# A helical minibinder against the CPZ-55 prophage protein

The surface that the binder covers on the CPZ-55 prophage protein of Enterobacteriaceae is largely helical. Isoleucine, leucine and aromatic side chains line much of it, with acidic and basic residues gathered toward one end. The binder, a chain of 73 residues, lays two helices against this surface.

Target sequence: MFGNYISTSPEKIIMLALRIMQGIAKTLAEHVLDLKHSPLSKQAMKRQTLRLWAEYSLGTINKIIDMKSGPSNQSAEEMEFIRRLILIRRDIHSQLHSVGIDINDGTGD

Starting binder sequence: MRRRRRRREAEALAAEIEKLVEIFEELTERMRKRRRKRAGDDDDDEDDDIIEILLFLMMVIAIKLFELLVRFV

Here is the predicted structure of the unmutated complex.
């Protein structure tokens, strides 16, 4: 059943990691929409929750980008991975901005 | 020998992570569907809170899995 040892390539690991972070961004976007459709009585708590999730997600993305953006960029795959993470980061900031949440993570968007 | 065992373990780990990602994506889809059905119905507040807690836990798990996967990149 599981005899394909060499099928787990660096490209597949990268694509799975991107799928996870894209899923996180989509979940944050759904929470943004949920906030917009929520009663005013619930918006303060939902806004705080959304901020916490976004800060954790952005902090993780920024840590990985910092770790992998050293002067020795070795492979096109790593460069593409970082490029896609930067796009996801921008999307998260854009979604949060649509509901008045600004995360000061020093990225200079 | 140790490298072959580690590669088999990485493949098994990636397969398990993909299953968890599918669950995470399904929970997100449920949130979208529930938002569409929520038309002033306040009786579902506790169910909404439970699903939101589950999504939060799955997001924490997803971030930890992302960090684990990146170590192999």
């Amino acid at each position: 059943m599981f005899g394909n040892y060499i099928s787990t390539s660096p490209e597949k690991i990268i694509m799975l990691a991107l799928r996870i972070m894209q899923g996180i961004a989509k979940t944050l976007a759904e929470h943004v929409l949920d906030l917009k459709h929520s009663p005013l009585s619930k918006q303060a708590m939902k806004r705080q929750t959304l901020r916490l999730w976004a800060e954790y997600s952005l902090g993780t993305i920024n840590k990985i980008i910092d770790m992998k953006s050293g002067p020795s960029n070795q492979s096109a795959e790593e460069m593409e991975f970082i490029r896609r993470l930067i796009l996801i980061r921008r999307d998260i900031h854009s979604q949060l901005h649509s509901v008045g949440i600004d995360i000061n993570d020093g990225t200079g968007d | 020998m140790r490298r072959r065992r580690r590669r088999r373990e990485a493949e098994a780990l990636a397969a398990e992570i993909e299953k968890l990602v599918e669950i995470f994506e399904e929970l997100t889809e449920r949130m979208r569907k529930r938002r569409r059905k929520r038309a002033g119905d306040d009786d579902d507040d506790e169910d909404d809170d439970i699903i939101e807690i589950l999504l939060f836990l799955m997001m924490v798990i997803a971030i930890k899995l992302f960090e684990l996967l990146v170590r192999f990149v």

All structures and effects on binding described here come from computed models of the complex, not from measurement. Each trial mutates the running best, initially the starting binder, and is compared with it.

## Nonpolar contacts of the two helices

The first trial changes leucine 69 to methionine in binder helix 2, and is expected to enhance affinity. The leucine only grazes target Ile13, whereas the methionine lies against target Ile64, Met67 and Phe81. Its longer, flexible side chain probably reaches a hydrophobic patch that leucine cannot. Binder Val73 also replaces Phe72 against target Ile13. Met69 is carried forward.

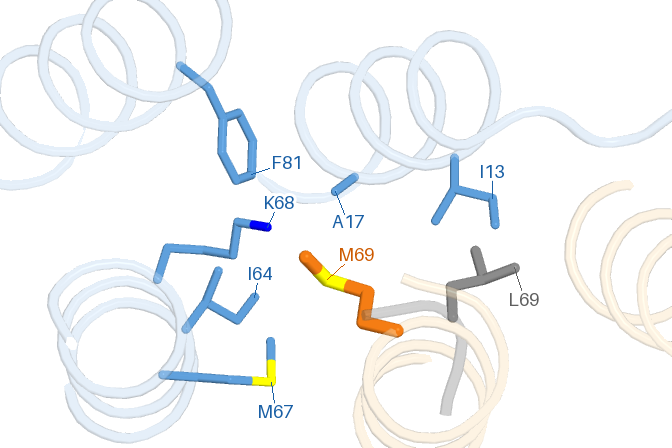
Leucine 69 to methionine near target Ile13, Ile64, Met67 and Phe81, with the old binder laid onto the new pose, the old side chain gray, the new one orange and target residues blue. Only one of the repeated predictions is pictured each time, with dashes for its possible hydrogen bonds; the text counts only contacts that most of the models share.

Mutating isoleucine 17 to alanine, in helix 1, is expected to reduce affinity sharply. Alanine still touches target Leu16, but the binder shifts, and its Thr28, Ile51 and Leu55 lose their packing against target Thr27, His31 and Trp53, respectively. The bulk of isoleucine may help to seat the whole binder.

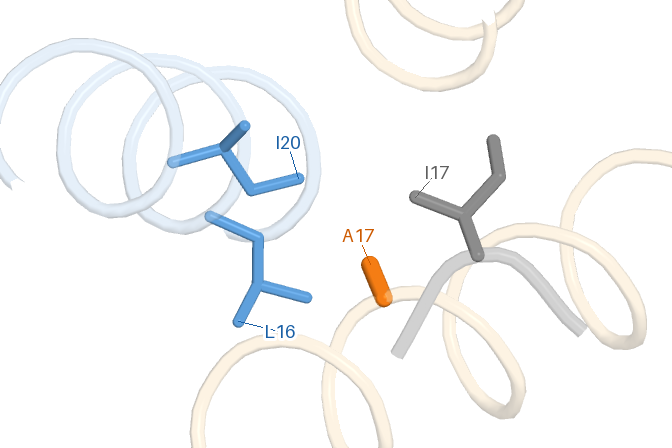
Isoleucine 17 to alanine, beside target Leu16 and Ile20.

## The charged rim

A large drop in affinity is expected from arginine 35 to lysine, late in helix 1. Arginine forms a salt bridge with target Glu30 and rests against target Leu33 and Asp34. Lysine bridges only to Asp34, and binder Met31 loses touch with target His31. Since the charge is unchanged, the reach and broad guanidinium group of arginine seem to matter.

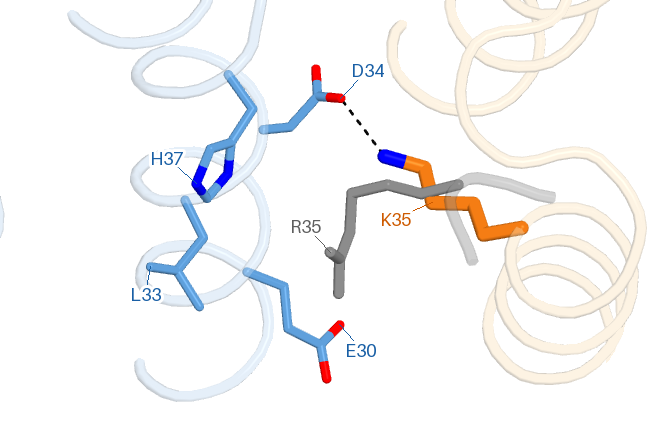
Arginine 35 to lysine, with target Glu30, Leu33, Asp34 and His37.

In the adjoining loop, arginine 38 to tyrosine is expected to leave affinity about the same. The salt bridge to target Asp34 disappears, and tyrosine finds no lasting partner. This ion pair may contribute little because water competes for both charges. The running best retains arginine.

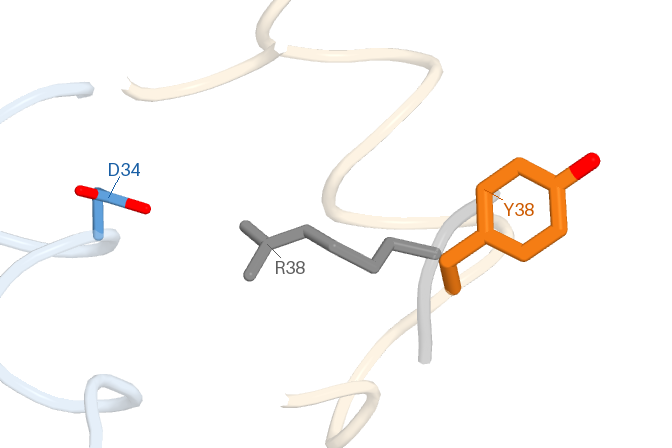
Arginine 38 to tyrosine, near target Asp34.

## Along helix 2

The next trial combines glutamate 11 to aspartate with leucine 65 to isoleucine, and no appreciable change in affinity is expected. In helix 1, the shorter acid moves its hydrogen bonding from the backbone of target Ser7 to target Thr8. In helix 2, isoleucine keeps leucine's contacts with target Ala17 and Ile20 and adds Leu16. Both mutations are conservative and appear tolerated together, although opposing effects could cancel. Neither is kept.

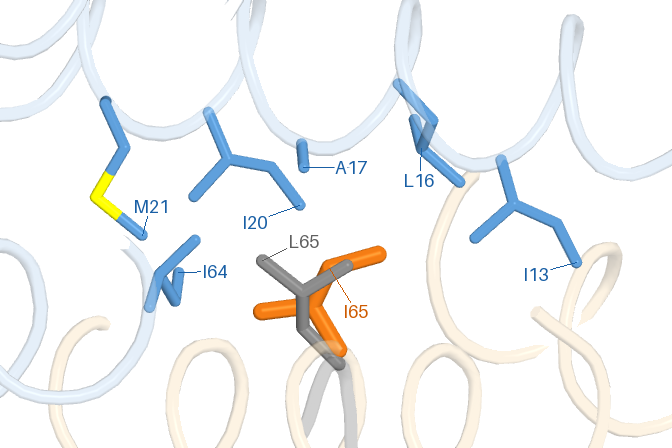
Leucine 65 to isoleucine, among target Ile13, Leu16, Ala17, Ile20 and Ile64.

Changing methionine 58 to lysine is expected to reduce affinity greatly. Methionine nestles among target Ile24, Trp53 and Tyr56; with lysine, the binder cannot be placed reliably on the target. The likely cause is the cost of burying a charge among nonpolar side chains.

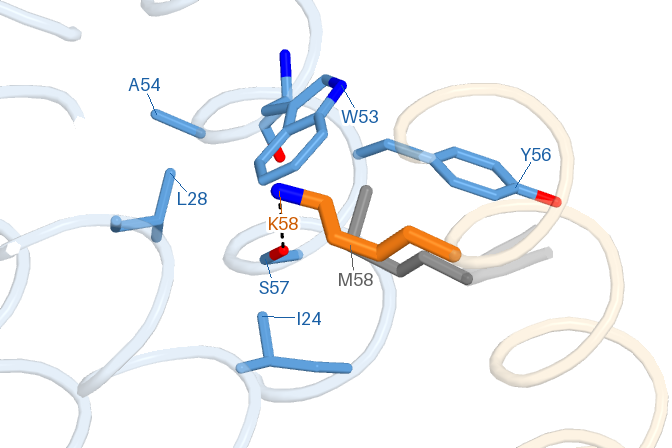
Methionine 58 to lysine, with target Ile24, Trp53, Tyr56 and Ser57.

One helical turn further along, isoleucine 61 to arginine is expected to reduce affinity severely. Isoleucine sits against target Ile20, and its replacement leaves the binding geometry uncertain. A long, charged side chain presumably suits this hydrophobic spot poorly.

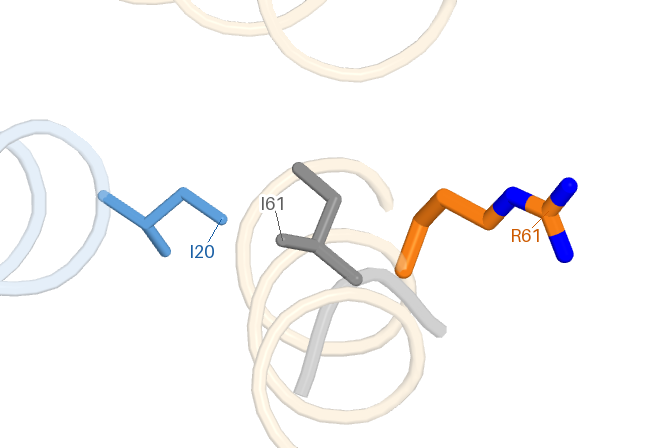
Isoleucine 61 to arginine, next to target Ile20.

Together, aspartate 44 to glutamate and methionine 59 to valine are expected to reduce affinity. Aspartate scarcely reaches target Lys42, while glutamate forms salt bridges with target Lys42 and Lys46. Valine, like methionine, touches target Tyr56. These contacts do not explain the decline. Valine's smaller size and lower helix propensity could contribute, but neither mutation is tested alone.

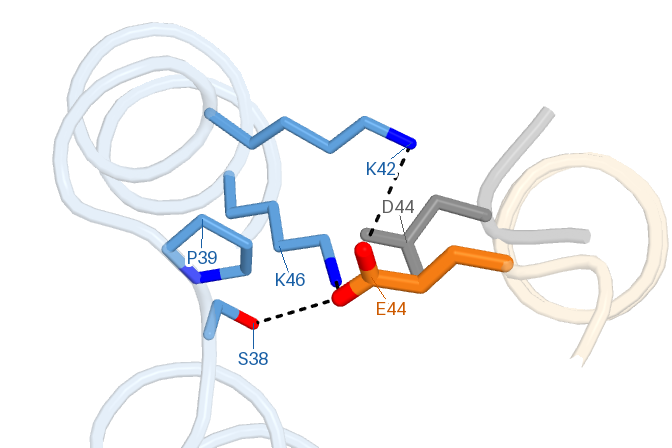
Aspartate 44 to glutamate, near target Lys42 and Lys46.

For leucine 68 to methionine, the expectation is a steep fall in affinity. Either side chain meets target Ile13, and binder Met69 even gains a contact with target Lys68, so the contacts offer no clear reason. Leucine's compact, branched shape may simply fit better.

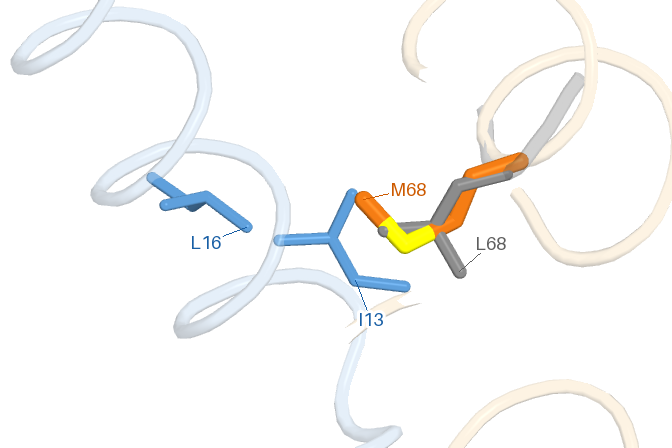
Leucine 68 to methionine, beside target Ile13 and Leu16.

At the same position, leucine 68 to tryptophan is expected to reduce affinity markedly. The leucine has a defined place against target Ile13, but the tryptophan variant yields no trustworthy model of the complex. Taken with the methionine result, this suggests that the site depends on shape as well as hydrophobicity.

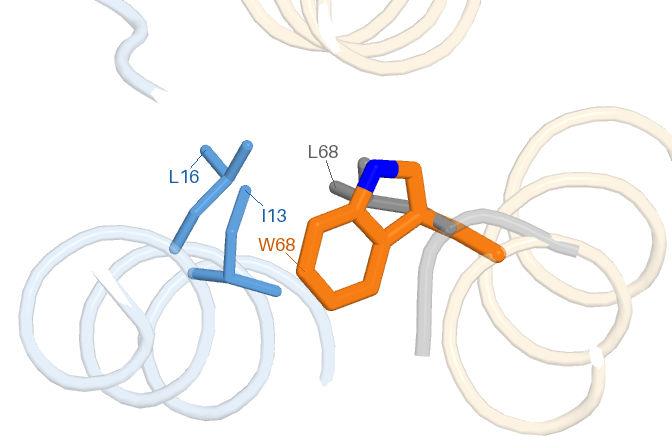
Leucine 68 to tryptophan, beside target Ile13 and Leu16.

With leucine 65 to methionine, affinity is expected to fall considerably. Methionine keeps the contacts with target Ala17 and Ile20 and adds Leu16, as isoleucine does. Elsewhere, however, binder Phe24, Thr28 and Met31 lose their packing against target Ile24, Thr27 and His31, respectively. The longer, unbranched side chain may disturb the seating of helix 1 in a way that leucine and isoleucine do not.

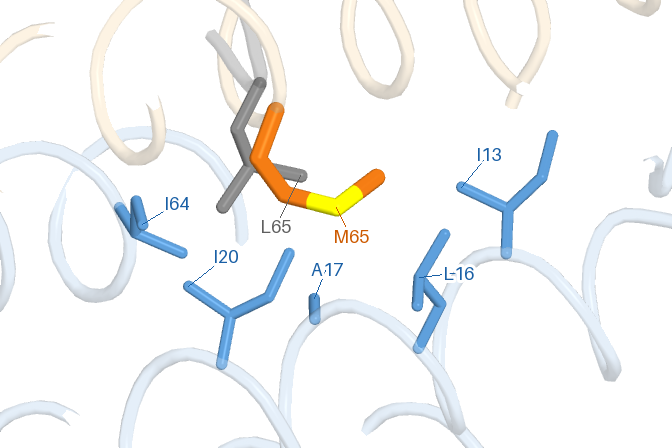
Leucine 65 to methionine, among target Leu16, Ala17, Ile20 and Ile64.

## The flanks and the aromatic centre

Pairing arginine 7 to threonine with aspartate 47 to isoleucine is expected to enhance affinity. Early in helix 1, threonine gives up arginine's contact with target Ser7. In helix 2, the aspartate has no consistent partner, whereas isoleucine leans against target Asp34. Replacing a negative charge near that acidic residue with nonpolar surface could account for the gain, but the contributions of the two mutations cannot be separated. Both join Met69 in the running best.

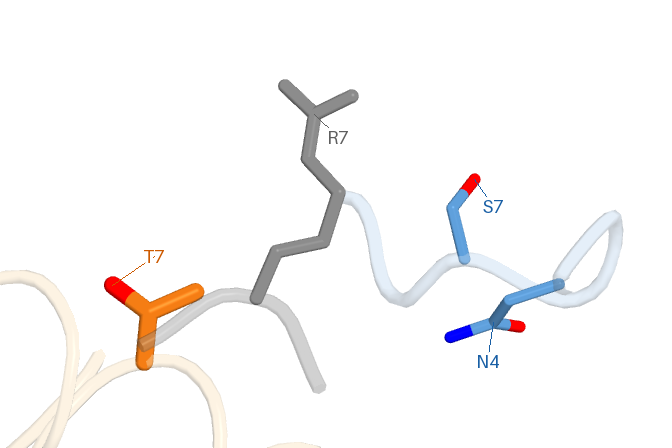
Arginine 7 to threonine, near target Asn4 and Ser7.

A trial of phenylalanine 24 to tyrosine with phenylalanine 72 to isoleucine is expected to reduce affinity substantially. In helix 1, Phe24 lies against target Ile24, Thr27 and Trp53. Tyrosine keeps Trp53 and hydrogen-bonds to Thr27 but loses Ile24, while binder Thr28 loses its own hydrogen bond to target Thr27. Near the end of helix 2, isoleucine makes firmer contact with target Ile13 than Phe72 does. The new hydroxyl may disrupt a snug arrangement, although either mutation could be responsible.

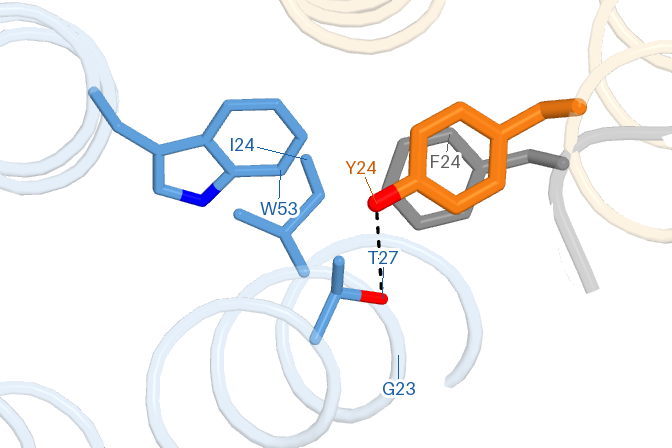
Phenylalanine 24 to tyrosine, with target Gly23, Ile24, Thr27 and Trp53.

Affinity is expected to remain essentially unchanged by methionine 58 to phenylalanine. The ring preserves methionine's contacts with target Ile24, Trp53, Tyr56 and Ser57, and extends to Thr60. In light of the lysine result, this site appears to need nonpolar character while allowing some variation in shape. Met58 stays in the running best.

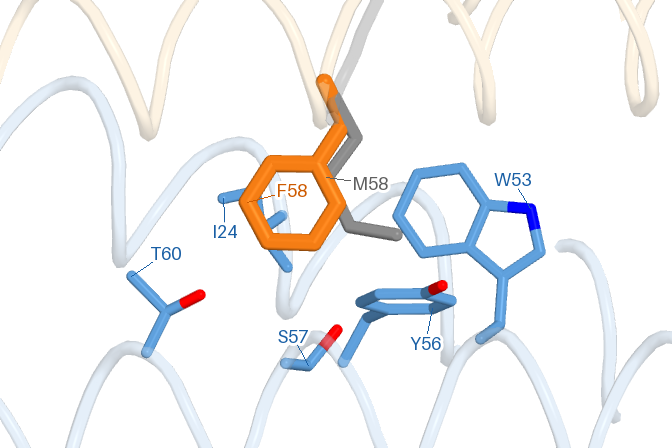
Methionine 58 to phenylalanine, among target Ile24, Trp53, Tyr56, Ser57 and Thr60.

Combining isoleucine 51 to arginine with leucine 68 to tryptophan is expected to reduce affinity drastically. The original helix 2 residues touch target His31 and Ile13, respectively, and the variant has no dependable placement. Because tryptophan 68 alone has the same effect on the earlier running best, the trial says little about arginine 51.

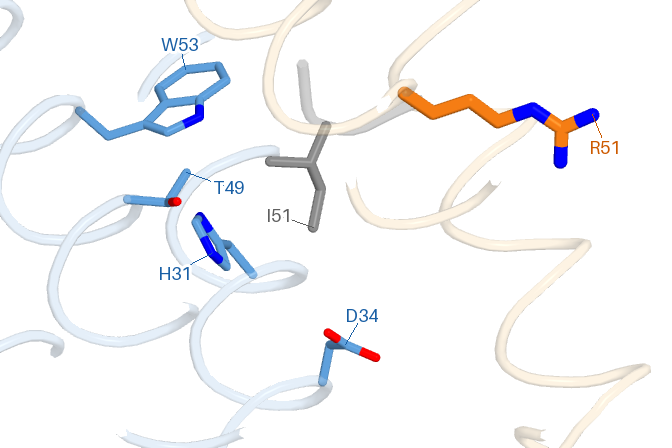
Isoleucine 51 to arginine near target His31, Asp34, Thr49 and Trp53, with the variant laid onto the earlier design's pose.

The mutation of isoleucine 51 to leucine is expected to make little difference to affinity. Both isomers rest against target His31, which suggests that the position of the branch is unimportant here. Isoleucine is retained.

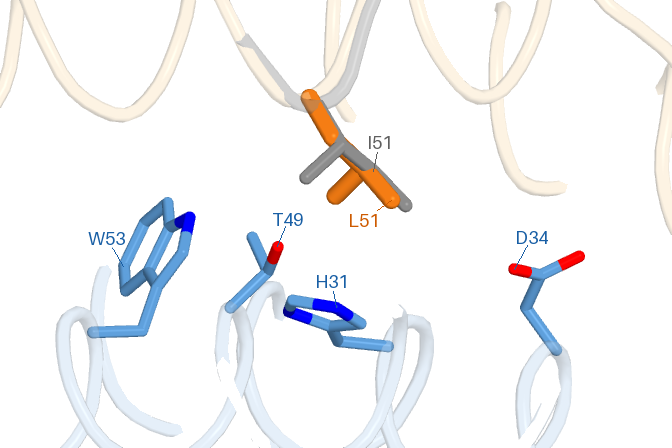
Isoleucine 51 to leucine, with target His31, Asp34, Thr49 and Trp53.

## What the target wants from a binder

The best design overall carries arginine 7 to threonine, aspartate 47 to isoleucine and leucine 69 to methionine. Its interface is modelled with confidence, and it is expected to bind far more tightly than the starting binder.

Final binder sequence: MRRRRRTREAEALAAEIEKLVEIFEELTERMRKRRRKRAGDDDDDEIDDIIEILLFLMMVIAIKLFELMVRFV

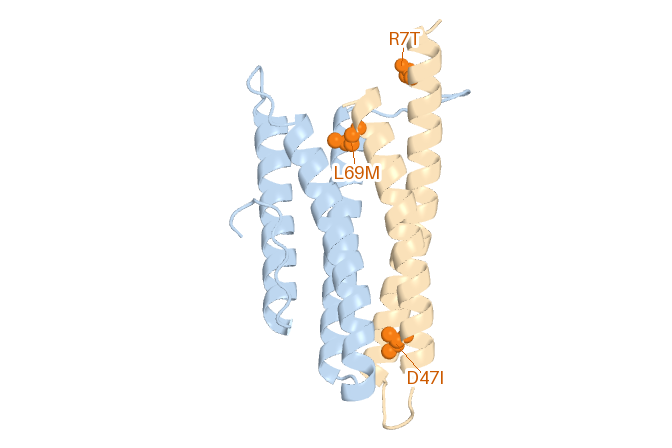
The whole final complex, with the target pale blue, the binder pale orange and the side chains that differ from the start as orange spheres.

The predictions favor a closely fitted hydrophobic core. Around target Ile13, Leu16 and Ile20, this means branched aliphatic side chains on the binder: isoleucine at 17 and 61, leucine or possibly isoleucine at 65, and leucine at 68. Binder position 58 takes methionine or phenylalanine against target Trp53 and Tyr56, and position 51 takes isoleucine or leucine against target His31. Methionine is preferred at binder position 69, where it reaches target Ile64, Met67 and Phe81. Binder Phe24 is prudently kept, although its replacement is tested only in a pair.

At the rim, the predictions favor binder Arg35 against target Glu30, and Ile47 beside target Asp34 in combination with binder Thr7; the salt bridge from binder Arg38 appears dispensable. They disfavor a positive charge at binder position 58 or 61, alanine at 17, lysine at 35, methionine at 65 or 68, and tryptophan at 68. Extra local contacts do not guarantee a predicted gain, particularly when packing elsewhere is lost.